The starting design is an antibody Fv, with a heavy chain (HC) and a light chain (LC), set against a bacterial single-stranded DNA-binding protein.

Starting design: VH: QVQLVQSGAEVKKPGASVKVSCKAFGYTFTRYNIHWVRQAPGQGLEWVGWIDPYNGKTRYAQKFQGRVTMTRDTSISTAYMELSRLRSDDTAVYYCARSRIGTSGRLDSWGQGTMVTVSS VL: DIQMTQSPSSVSASVGDRVTIACQASQYIDNNLNWYQQRPGKAPQLLIYAASNLHSGVPSRFSGSGSGTDFTLTINSLQPEDFATYYCQQSWELPLTFGGGTKLEIK

Target: MSRGLNKVQIIGHLGKDPEMRYTPSGKPVTTFTVAVSRTWNNAEGEKRSETEWFNVVTWGNLAEICKQYLVKGKQVYIEGHLKTRSWDDKEKEGVKHYRVEIVANEMMMLGDRRDSNNQTHEAETSSADALNTAVEDDFPF

Computed backbone of the complex, before any changes:
């Protein structure tokens, strides 16, 4: 049983289309990046911005859902926990590499779900569905 | 107010088919998957399958593969489950339930259930 | 398929008691565990999602805990309306699978 708290919540935009793979035991895993930007004014009144990139990993049923519905640029809410992954350098013995990932438990699409499904058909625009082009309310974080 | 309203009870003979409907109210129908879960009298809950109402894609439990078909009509916010070649052990209450896409099967609202009785 | 084992299968308790129901998954499911309450003759209703989060409108006397393979549902001050059967359910992979149920009877 865990004696600590490891919880992460982010809202941002996908940096690339999700990639899905299967483990040797057949379990699906989907990965993608989420860019989270913030803006503020410094002490001199100048606007500043900063973007943080998060590596998101999803497993199982959620992995299939993310692969099916997410595309580059989609705004999403992601909730999960942090996990540090490590591996040995292939060429330099004794050297390790590290990567912090968000292991997601929940995903919520913010904005238009249908537009992401239709973007792959450049030659045909008649497939736009007026019902599915309605923008959902912004998530009230 | 979110509500799933199912069609009424059915009595069928072995070998027949049944089609149960589930009409959704009070939410955006295409933002939630519809699951079908059954419960034999005095027994626990058994997942039958699900449908994504946006694109019609389905997944079925292996036990029902080849006998179940799930469909939907988005114009009337209604999902359907059809089970064929009925047997006496298909006698159960059949529930529809929704899960928000992205929650992986959190069944947050359920229909009232449809009793399907299969008897000779 | 992931097997979900609930214990006990039934429990008798008095109003005001603390009741704990256990659920074990046959393999790792992280926190992808939901709890449902089913009153006699009614459809199930969601109580707890993601192991420990109360669904909207659920009284605070209900709580859930656990991760990995072992989970618990706790009712801290049993009320007469809590007479029902309780099910756990994993949402880690398809097919979704449920525990066998725990029938809670009030003495």
């Amino acid at each position: 049983m865990s004696r600590g708290l490891n919880k992460v919540q982010i809202i941002g935009h996908l940096g690339k289309d999700p990639e899905m793979r299967y483990t040797p035991s057949g379990k699906p895993v989907t990965t993608f990046t989420v860019a989270v930007s913030r803006t503020w004014n410094n002490a001199e009144g100048e606007k500043r911005s900063e973007t943080e990139w998060f590596n998101v990993v999803t497993w199982g049923n959620l992995a299939e859902i993310c692969k099916q519905y997410l595309v580059k640029g989609k705004q999403v809410y992601i909730e999960g926990h942090l996990k540090t992954r490590s591996w040995d350098d292939k060429e330099k013995e004794g050297v390790k590499h590290y990567r912090v990932e968000i292991v997601a438990n929940e995903m919520m699409m913010l904005g238009d779900r249908r537009d992401s499904n239709n973007q792959t058909h450049e030659a045909e625009t008649s497939s736009a569905d007026a019902l599915n082009t309605a923008v959902e309310d912004d998530f009230p974080f | 107010q979110v509500q799933l309203v199912q069609s009424g009870a059915e009595v069928k003979k072995p070998g027949a088919s049944v089609k149960v409907s589930c009409k959704a109210f009070g939410y955006t129908f295409t933002r939630y998957n519809i699951h079908w879960v059954r419960q034999a009298p005095g027994q626990g809950l058994e997942w039958v399958g699900w449908i994504d109402p946006y694109n019609g894609k389905t997944r079925y439990a292996q036990k029902f593969q080849g006998r179940v078909t799930m469909t939907r009509d988005t114009s009337i916010s209604t999902a359907y489950m059809e089970l064929s070649r009925l047997r006496s052990d298909d006698t159960a209450v059949y529930y529809c339930a929704r899960s928000r896409i992205g929650t992986s099967g959190r069944l947050d609202s359920w229909g009232q259930g449809t009793m399907v009785t299969v008897s000779s | 398929d992931i097997q979900m084992t609930q214990s006990p299968s039934s429990v008798s308790a008095s109003v005001g008691d603390r009741v704990t129901i256990a659920c074990q998954a046959s393999q790792y499911i992280d926190n992808n565990l939901n709890w449902y309450q089913q009153r006699p003759g009614k459809a199930p209703q969601l109580l707890i999602y993601a192991a420990s989060n109360l669904h909207s409108g659920v009284p605070s006397r209900f709580s859930g805990s656990g991760s990995g393979t072992d989970f618990t549902l706790t009712i801290n001050s049993l009320q007469p309306e809590d007479f029902a059967t309780y099910y756990c359910q994993q949402s880690w992979e398809l097919p979704l699978t449920f525990g066998g149920g725990t029938k809670l009877e009030i003495k």

All structures and binding outcomes here are computed, not measured. Numbering is sequential along each chain, with no antibody scheme applied. Binder residues are marked HC or LC, and unmarked residues are the target's.

CDR-H3 lies along the target strand carrying Glu106, Met107 and Met108. CDR-H2 meets a helix at Glu64, Ile65, Gln68 and Tyr69, and a loop at Arg113 and Arg114. The LC covers Lys27, Trp59, Asn61 and Asn105. Each mutant is made from, and compared with, the best design so far, called the template.

HC Asn55 grazes Gln68, and HC Ile101 rests against Tyr69. Is HC N55H + HC I101W expected to leave binding unchanged?

Prediction: No, binding goes down sharply. The mutant cannot be placed reliably on the target, so its contacts are unknown. Tryptophan may be too bulky beside the helix, though either mutation could be responsible.

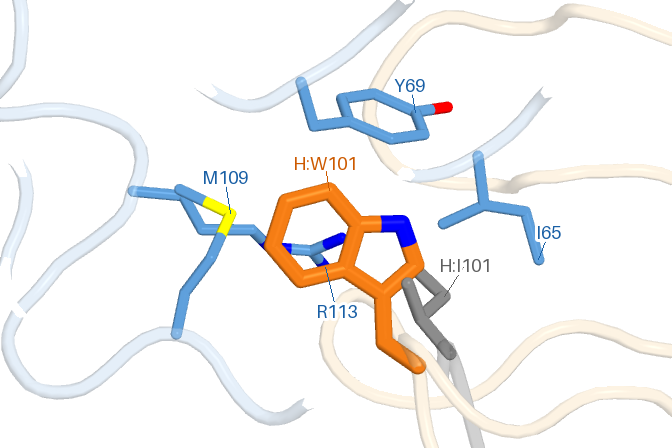
HC I101W near Ile65 and Tyr69, with the old side chain gray, the new one orange and target residues blue. Dashes in these pictures mark polar contacts in a single prediction; some don't hold up in repeat predictions, and the text doesn't count them.

LC Glu93, in CDR-L3, forms a salt bridge with Lys27. Is the LC E93W mutant predicted to bind more tightly than the template?

Prediction: No; binding is much weaker, and no dependable pose emerges. A large neutral ring cannot pair with lysine as a carboxylate does, which probably contributes.

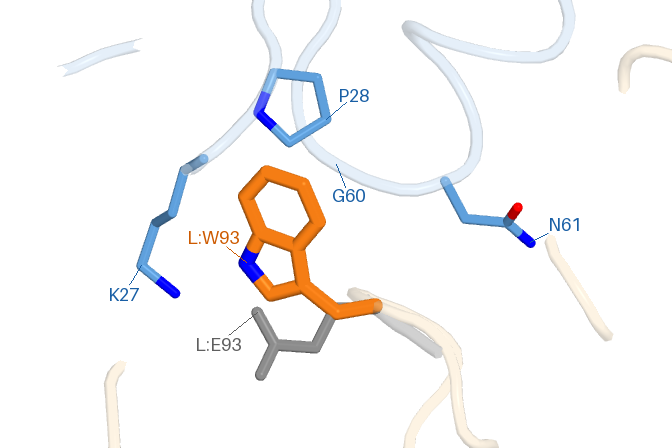
LC E93W, overlaid on the template's pose, near Lys27 and Asn61.

LC Trp92 lies against Trp59 and makes a backbone hydrogen bond with Asn61. Is the Fv expected to bind better with LC W92F?

Prediction: Yes, better, and this mutant becomes the template. Phenylalanine keeps both interactions. The smaller ring may fit more comfortably, but the contacts alone do not explain the gain.

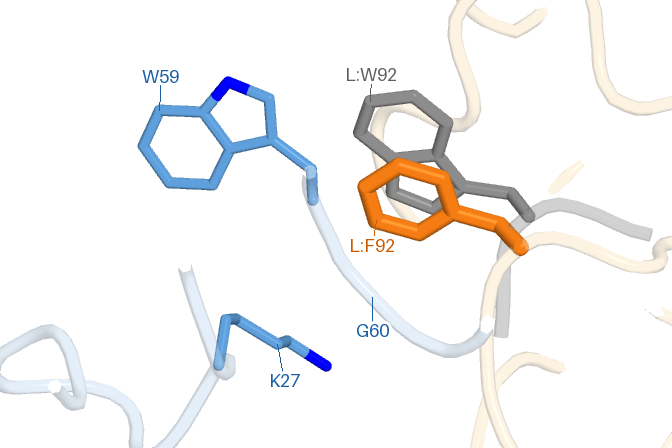
LC W92F beside Trp59 and Gly60.

LC Asp30, in CDR-L1, hydrogen-bonds to Asn105. Would the LC D30M mutant outcompete the template in the model?

Prediction: Plausibly not; they look evenly matched, and the template stays. Methionine settles against Trp59 and Val103, while HC Thr30 and HC Asp52 lose their polar links to Arg113. The new hydrophobic contact may just offset the lost bonds.

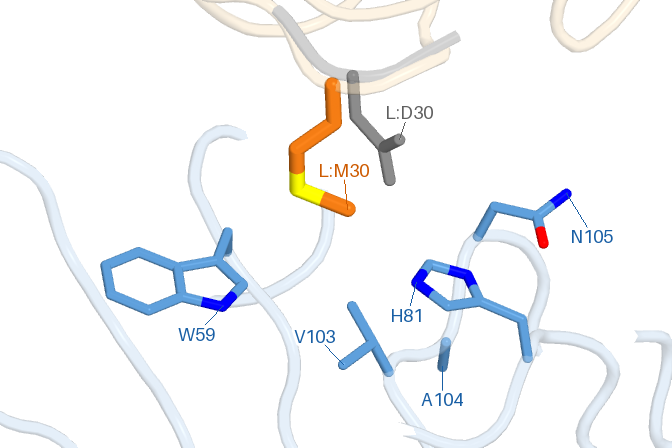
LC D30M among Trp59, Val103 and Asn105.

HC Ile101, in CDR-H3, leans on Tyr69. Does HC I101V give the target a stronger predicted partner than the template?

Prediction: No, a weaker one. Valine still reaches Tyr69 and also meets Met109, so the contacts offer no clear cause. Being one carbon smaller, it may fill the space less well.

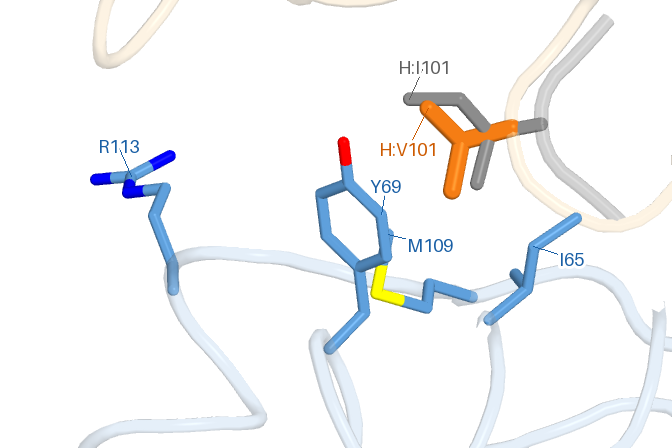
HC I101V near Tyr69 and Met109.

HC Thr103 sits against Glu106, and LC Asp30 bonds to Asn105. Does HC T103S + LC D30M reduce the computed affinity?

Prediction: No, it raises it, and both mutations join the template. Serine only brushes Glu106, methionine lies on Trp59, and HC Ser104 gives up its packing against Asn61 and its bond to Leu62. Since LC D30M alone makes little difference, the gain likely comes from serine or from the combination, perhaps through less crowding at the strand.

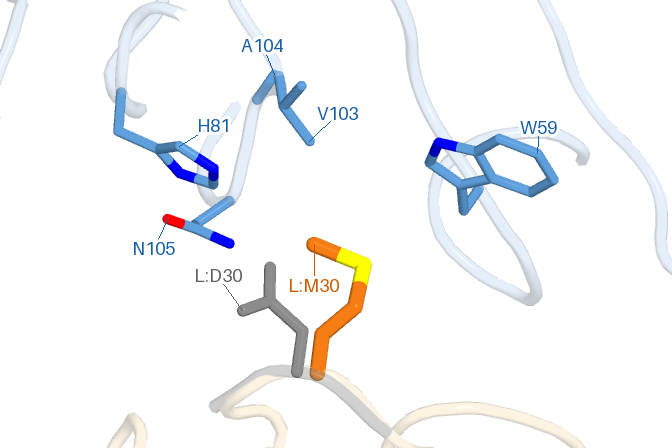
LC D30M near Trp59, His81 and Asn105.

In CDR-H2, HC Asp52 hydrogen-bonds to Tyr69, and HC Tyr54 lies along Arg113. Does HC D52W + HC Y54F leave modelled binding unchanged?

Prediction: No, binding goes down. Tryptophan spreads over Ile65, Gln68 and Tyr69, but phenylalanine leaves Arg113 and only skims Tyr69, and LC Met30 parts from Trp59. The added nonpolar contact apparently cannot repay these losses and the missing hydrogen bond.

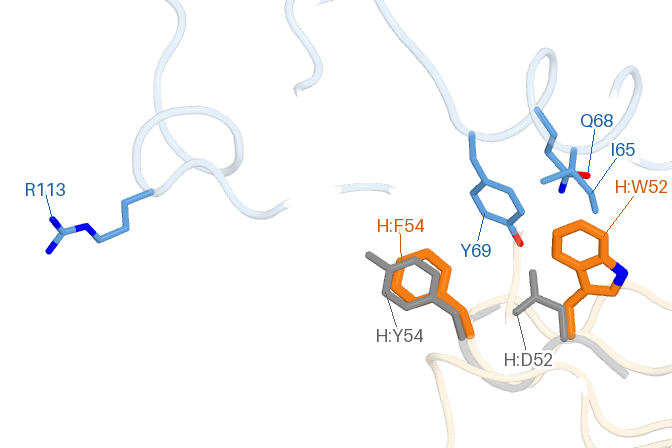
HC D52W + HC Y54F with Ile65, Gln68, Tyr69 and Arg113.

LC Asn31, in CDR-L1, hydrogen-bonds to Asn105. Is the LC N31I mutant predicted to bind more tightly than the template?

Prediction: No, binding is essentially unchanged, so the template is kept. Isoleucine rests against Asn105, suggesting that close packing can stand in for this hydrogen bond.

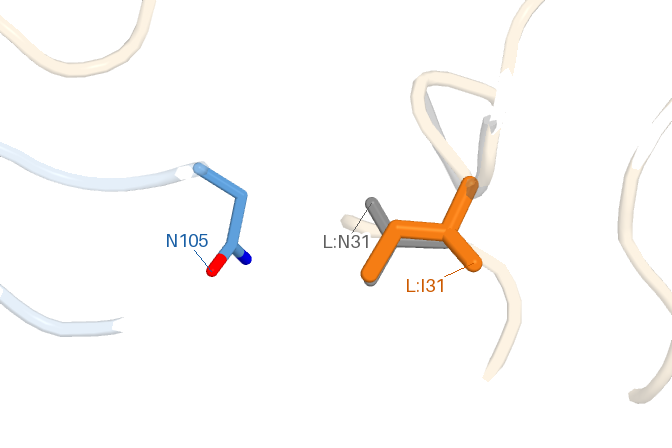
LC N31I beside Asn105.

HC Ser103 makes slight contact with Glu106, as LC Ser91 does with Asn61. Is the Fv expected to bind better with HC S103A + LC S91Y?

Prediction: No, worse. Alanine just reaches Met107, and tyrosine grazes Asn61 and Asn105. HC Tyr54 picks up Arg114, but LC Gln27 loses its bond to Lys27 and LC Met30 leaves Trp59. The new tyrosine may nudge the LC out of place, though the hydroxyl lost from CDR-H3 could also matter.

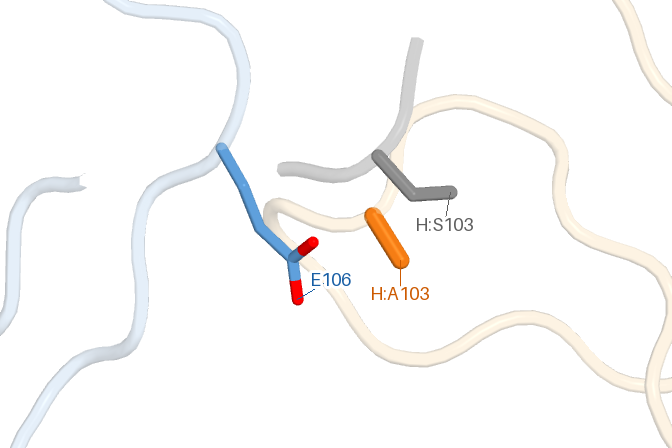
HC S103A beside Glu106.

HC Ser103 brushes Glu106, while LC Phe92 covers Trp59 and Gly60 and bonds to the Asn61 backbone. Would HC S103R + LC F92W be expected to outcompete the template?

Prediction: No, plausibly it would lose by a wide margin. No trustworthy pose is found. Restoring tryptophan undoes an earlier gain, but the starting design accommodates that residue, so the long arginine may add a problem of its own.

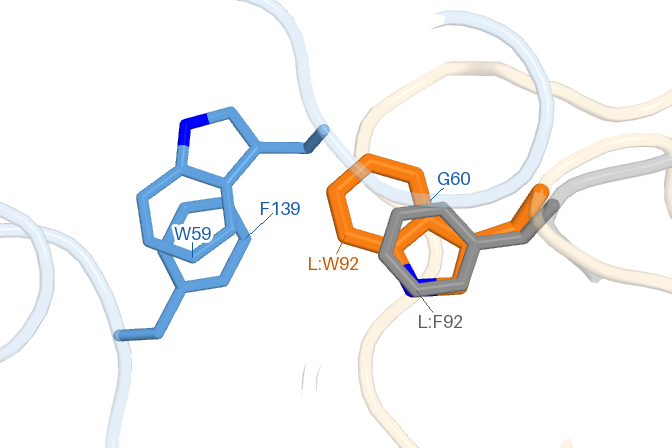
LC F92W near Trp59 and Gly60.

HC Asn33, in CDR-H1, has no lasting contact with the target, and LC Asn31 bonds to Asn105. Does HC N33F + LC N31I make a stronger predicted partner than the template?

Prediction: Yes, a stronger partner, and the new template. Phenylalanine nestles against Ile65 and Tyr69, and isoleucine meets Asn105. Because LC N31I alone is neutral, the likely source is the ring covering this hydrophobic face of the helix.

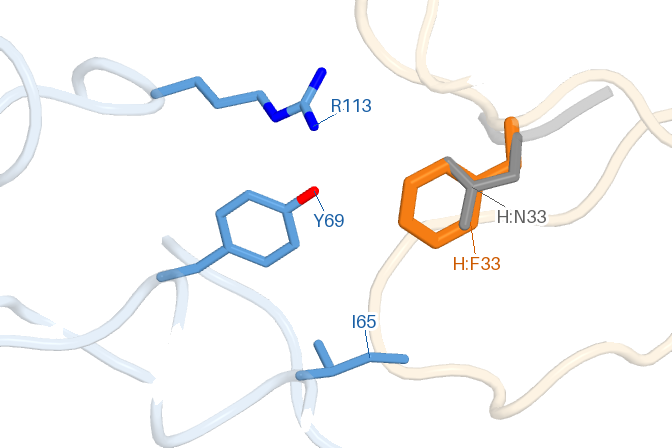
HC N33F beside Ile65 and Tyr69.

HC Tyr54 lies against Arg113 and Arg114, and HC Gly102 bonds backbone to backbone with Met107. Does HC Y54D + HC G102W reduce the computed affinity?

Prediction: Yes, it reduces it greatly. Aspartate forms salt bridges with both arginines, and tryptophan contacts Met107, Met108 and Met109. However, the backbone bond disappears, and HC Arg100 loses its hold on Glu106, Met107 and Met108. Bulk in place of glycine may pry CDR-H3 from the strand.

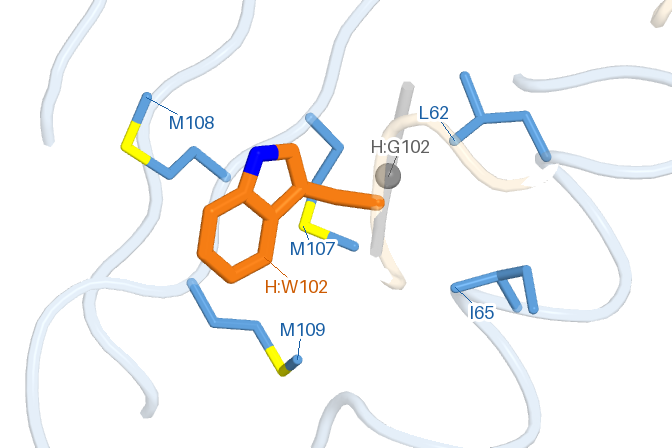
HC G102W with Met107, Met108 and Met109.

HC Asp52 bonds to Tyr69 and pairs with Arg113, while HC Gly102 holds the Met107 backbone. Does HC D52P + HC G102A leave modelled binding unchanged?

Prediction: No, binding drops steeply, and the pose is too uncertain to read. Proline removes the carboxylate and constrains its loop, while even a methyl group might crowd the glycine site. Their effects cannot be separated.

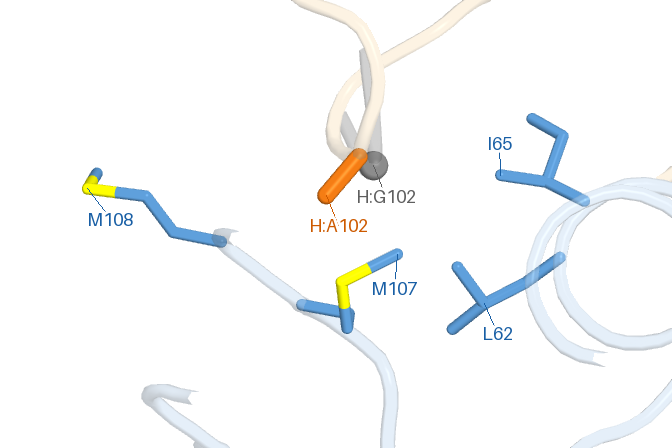
HC G102A, overlaid on the template's pose, near Leu62 and Met107.

HC Ser103 lightly touches Glu106 and Met107, and LC Leu94 rests on Asn61. Is the Fv expected to bind better with HC S103F + LC L94P?

Prediction: No, far worse. Phenylalanine lies across Glu106, Met107 and Met108, and proline keeps the Asn61 contact, but HC Arg100 loses its bonds to Glu106 and Met107. The ring may displace that arginine, and proline may also strain CDR-L3.

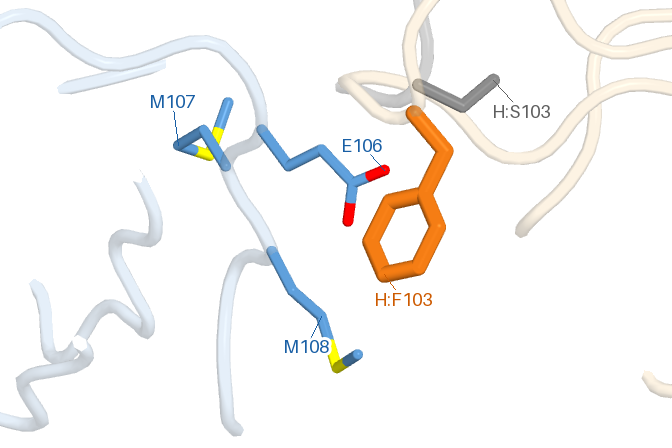
HC S103F beside Glu106, Met107 and Met108.

HC Lys57, in CDR-H2, only just reaches Gln68. Would the HC K57Q mutant outcompete the template in the model?

Prediction: Plausibly not; they look evenly matched, and the mutation is not kept. Glutamine hydrogen-bonds to Gln68, but HC Asp52 loses its salt bridge to Arg113 and LC Met30 slips off Val103. These changes seem to cancel.

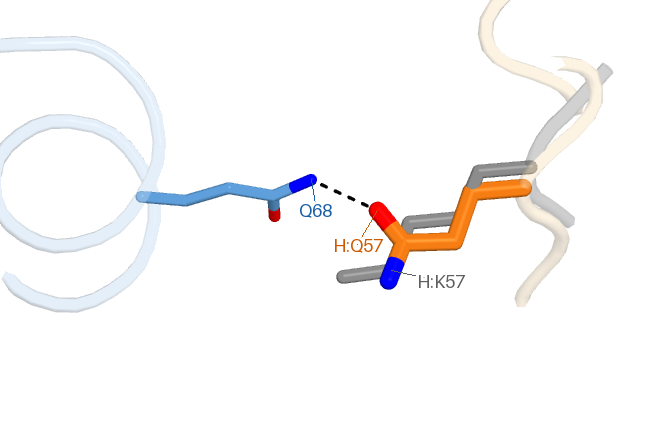
HC K57Q beside Gln68.

HC Arg59 forms a salt bridge with Glu64, and HC Gly102 bonds to the Met107 backbone. Does HC R59P + HC G102L offer the target a stronger predicted partner?

Prediction: No, a much weaker one. Proline makes no stable contact. Leucine keeps the backbone bond and reaches Leu70 and Met107 through Met109, yet HC Arg100 again loses its bonds to the strand. The broken polar links on both helix and strand probably outweigh the added packing.

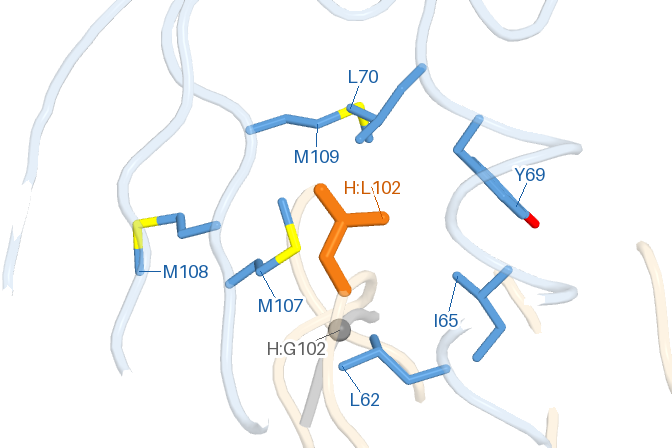
HC G102L among Leu70, Met107, Met108 and Met109.

HC Asp52 engages Tyr69 and Arg113, and LC Ile31 sits against Asn105. Does HC D52Y + LC I31S reduce the computed affinity?

Prediction: Yes, by a large margin, and the Fv shifts on the target. Tyrosine lies against Tyr69 without the aspartate's polar bonds, and serine has no consistent partner. Losses on both chains may contribute.

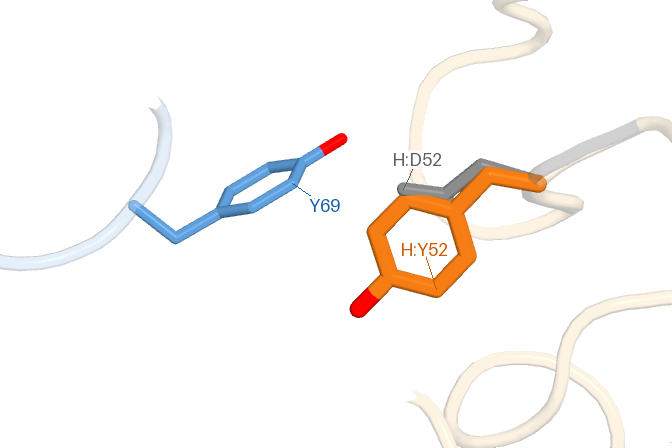
HC D52Y beside Tyr69, with the template overlaid on the mutant's pose.

The best design overall carries HC N33F + HC T103S + LC D30M + LC N31I + LC W92F. It is predicted to bind far better than the starting design, with moderate confidence in the modelled interface.

Final design: VH: QVQLVQSGAEVKKPGASVKVSCKAFGYTFTRYFIHWVRQAPGQGLEWVGWIDPYNGKTRYAQKFQGRVTMTRDTSISTAYMELSRLRSDDTAVYYCARSRIGSSGRLDSWGQGTMVTVSS VL: DIQMTQSPSSVSASVGDRVTIACQASQYIMINLNWYQQRPGKAPQLLIYAASNLHSGVPSRFSGSGSGTDFTLTINSLQPEDFATYYCQQSFELPLTFGGGTKLEIK

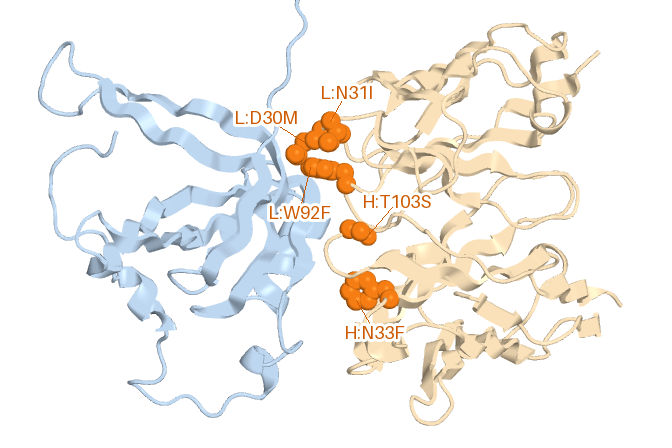
The final complex, with the target pale blue, the binder pale orange and side chains that differ from the start as orange spheres.

On the target's helix, the predictions favor hydrophobic cover for Ile65 and Tyr69, supplied by HC Phe33 and by HC Ile101, where valine falls short. Around Trp59, they favor LC Phe92 over tryptophan and tolerate nonpolar LC Met30 and LC Ile31. Complementary charges flank these patches: LC Glu93 with Lys27, HC Asp52 with Arg113, HC Arg59 with Glu64, and HC Arg100 and HC Arg106 with Glu106. Along the methionine-rich strand, they favor small HC Gly102 and HC Ser103, which appear to leave room for the backbone bond to Met107 and for HC Arg100.

The predictions argue against bulk at those two small positions, against replacing HC Asp52, and against trading LC Glu93 for a large aromatic, although only the last is tested alone. Extra packing tends not to help when it displaces the polar bonds that seat CDR-H3 on the strand.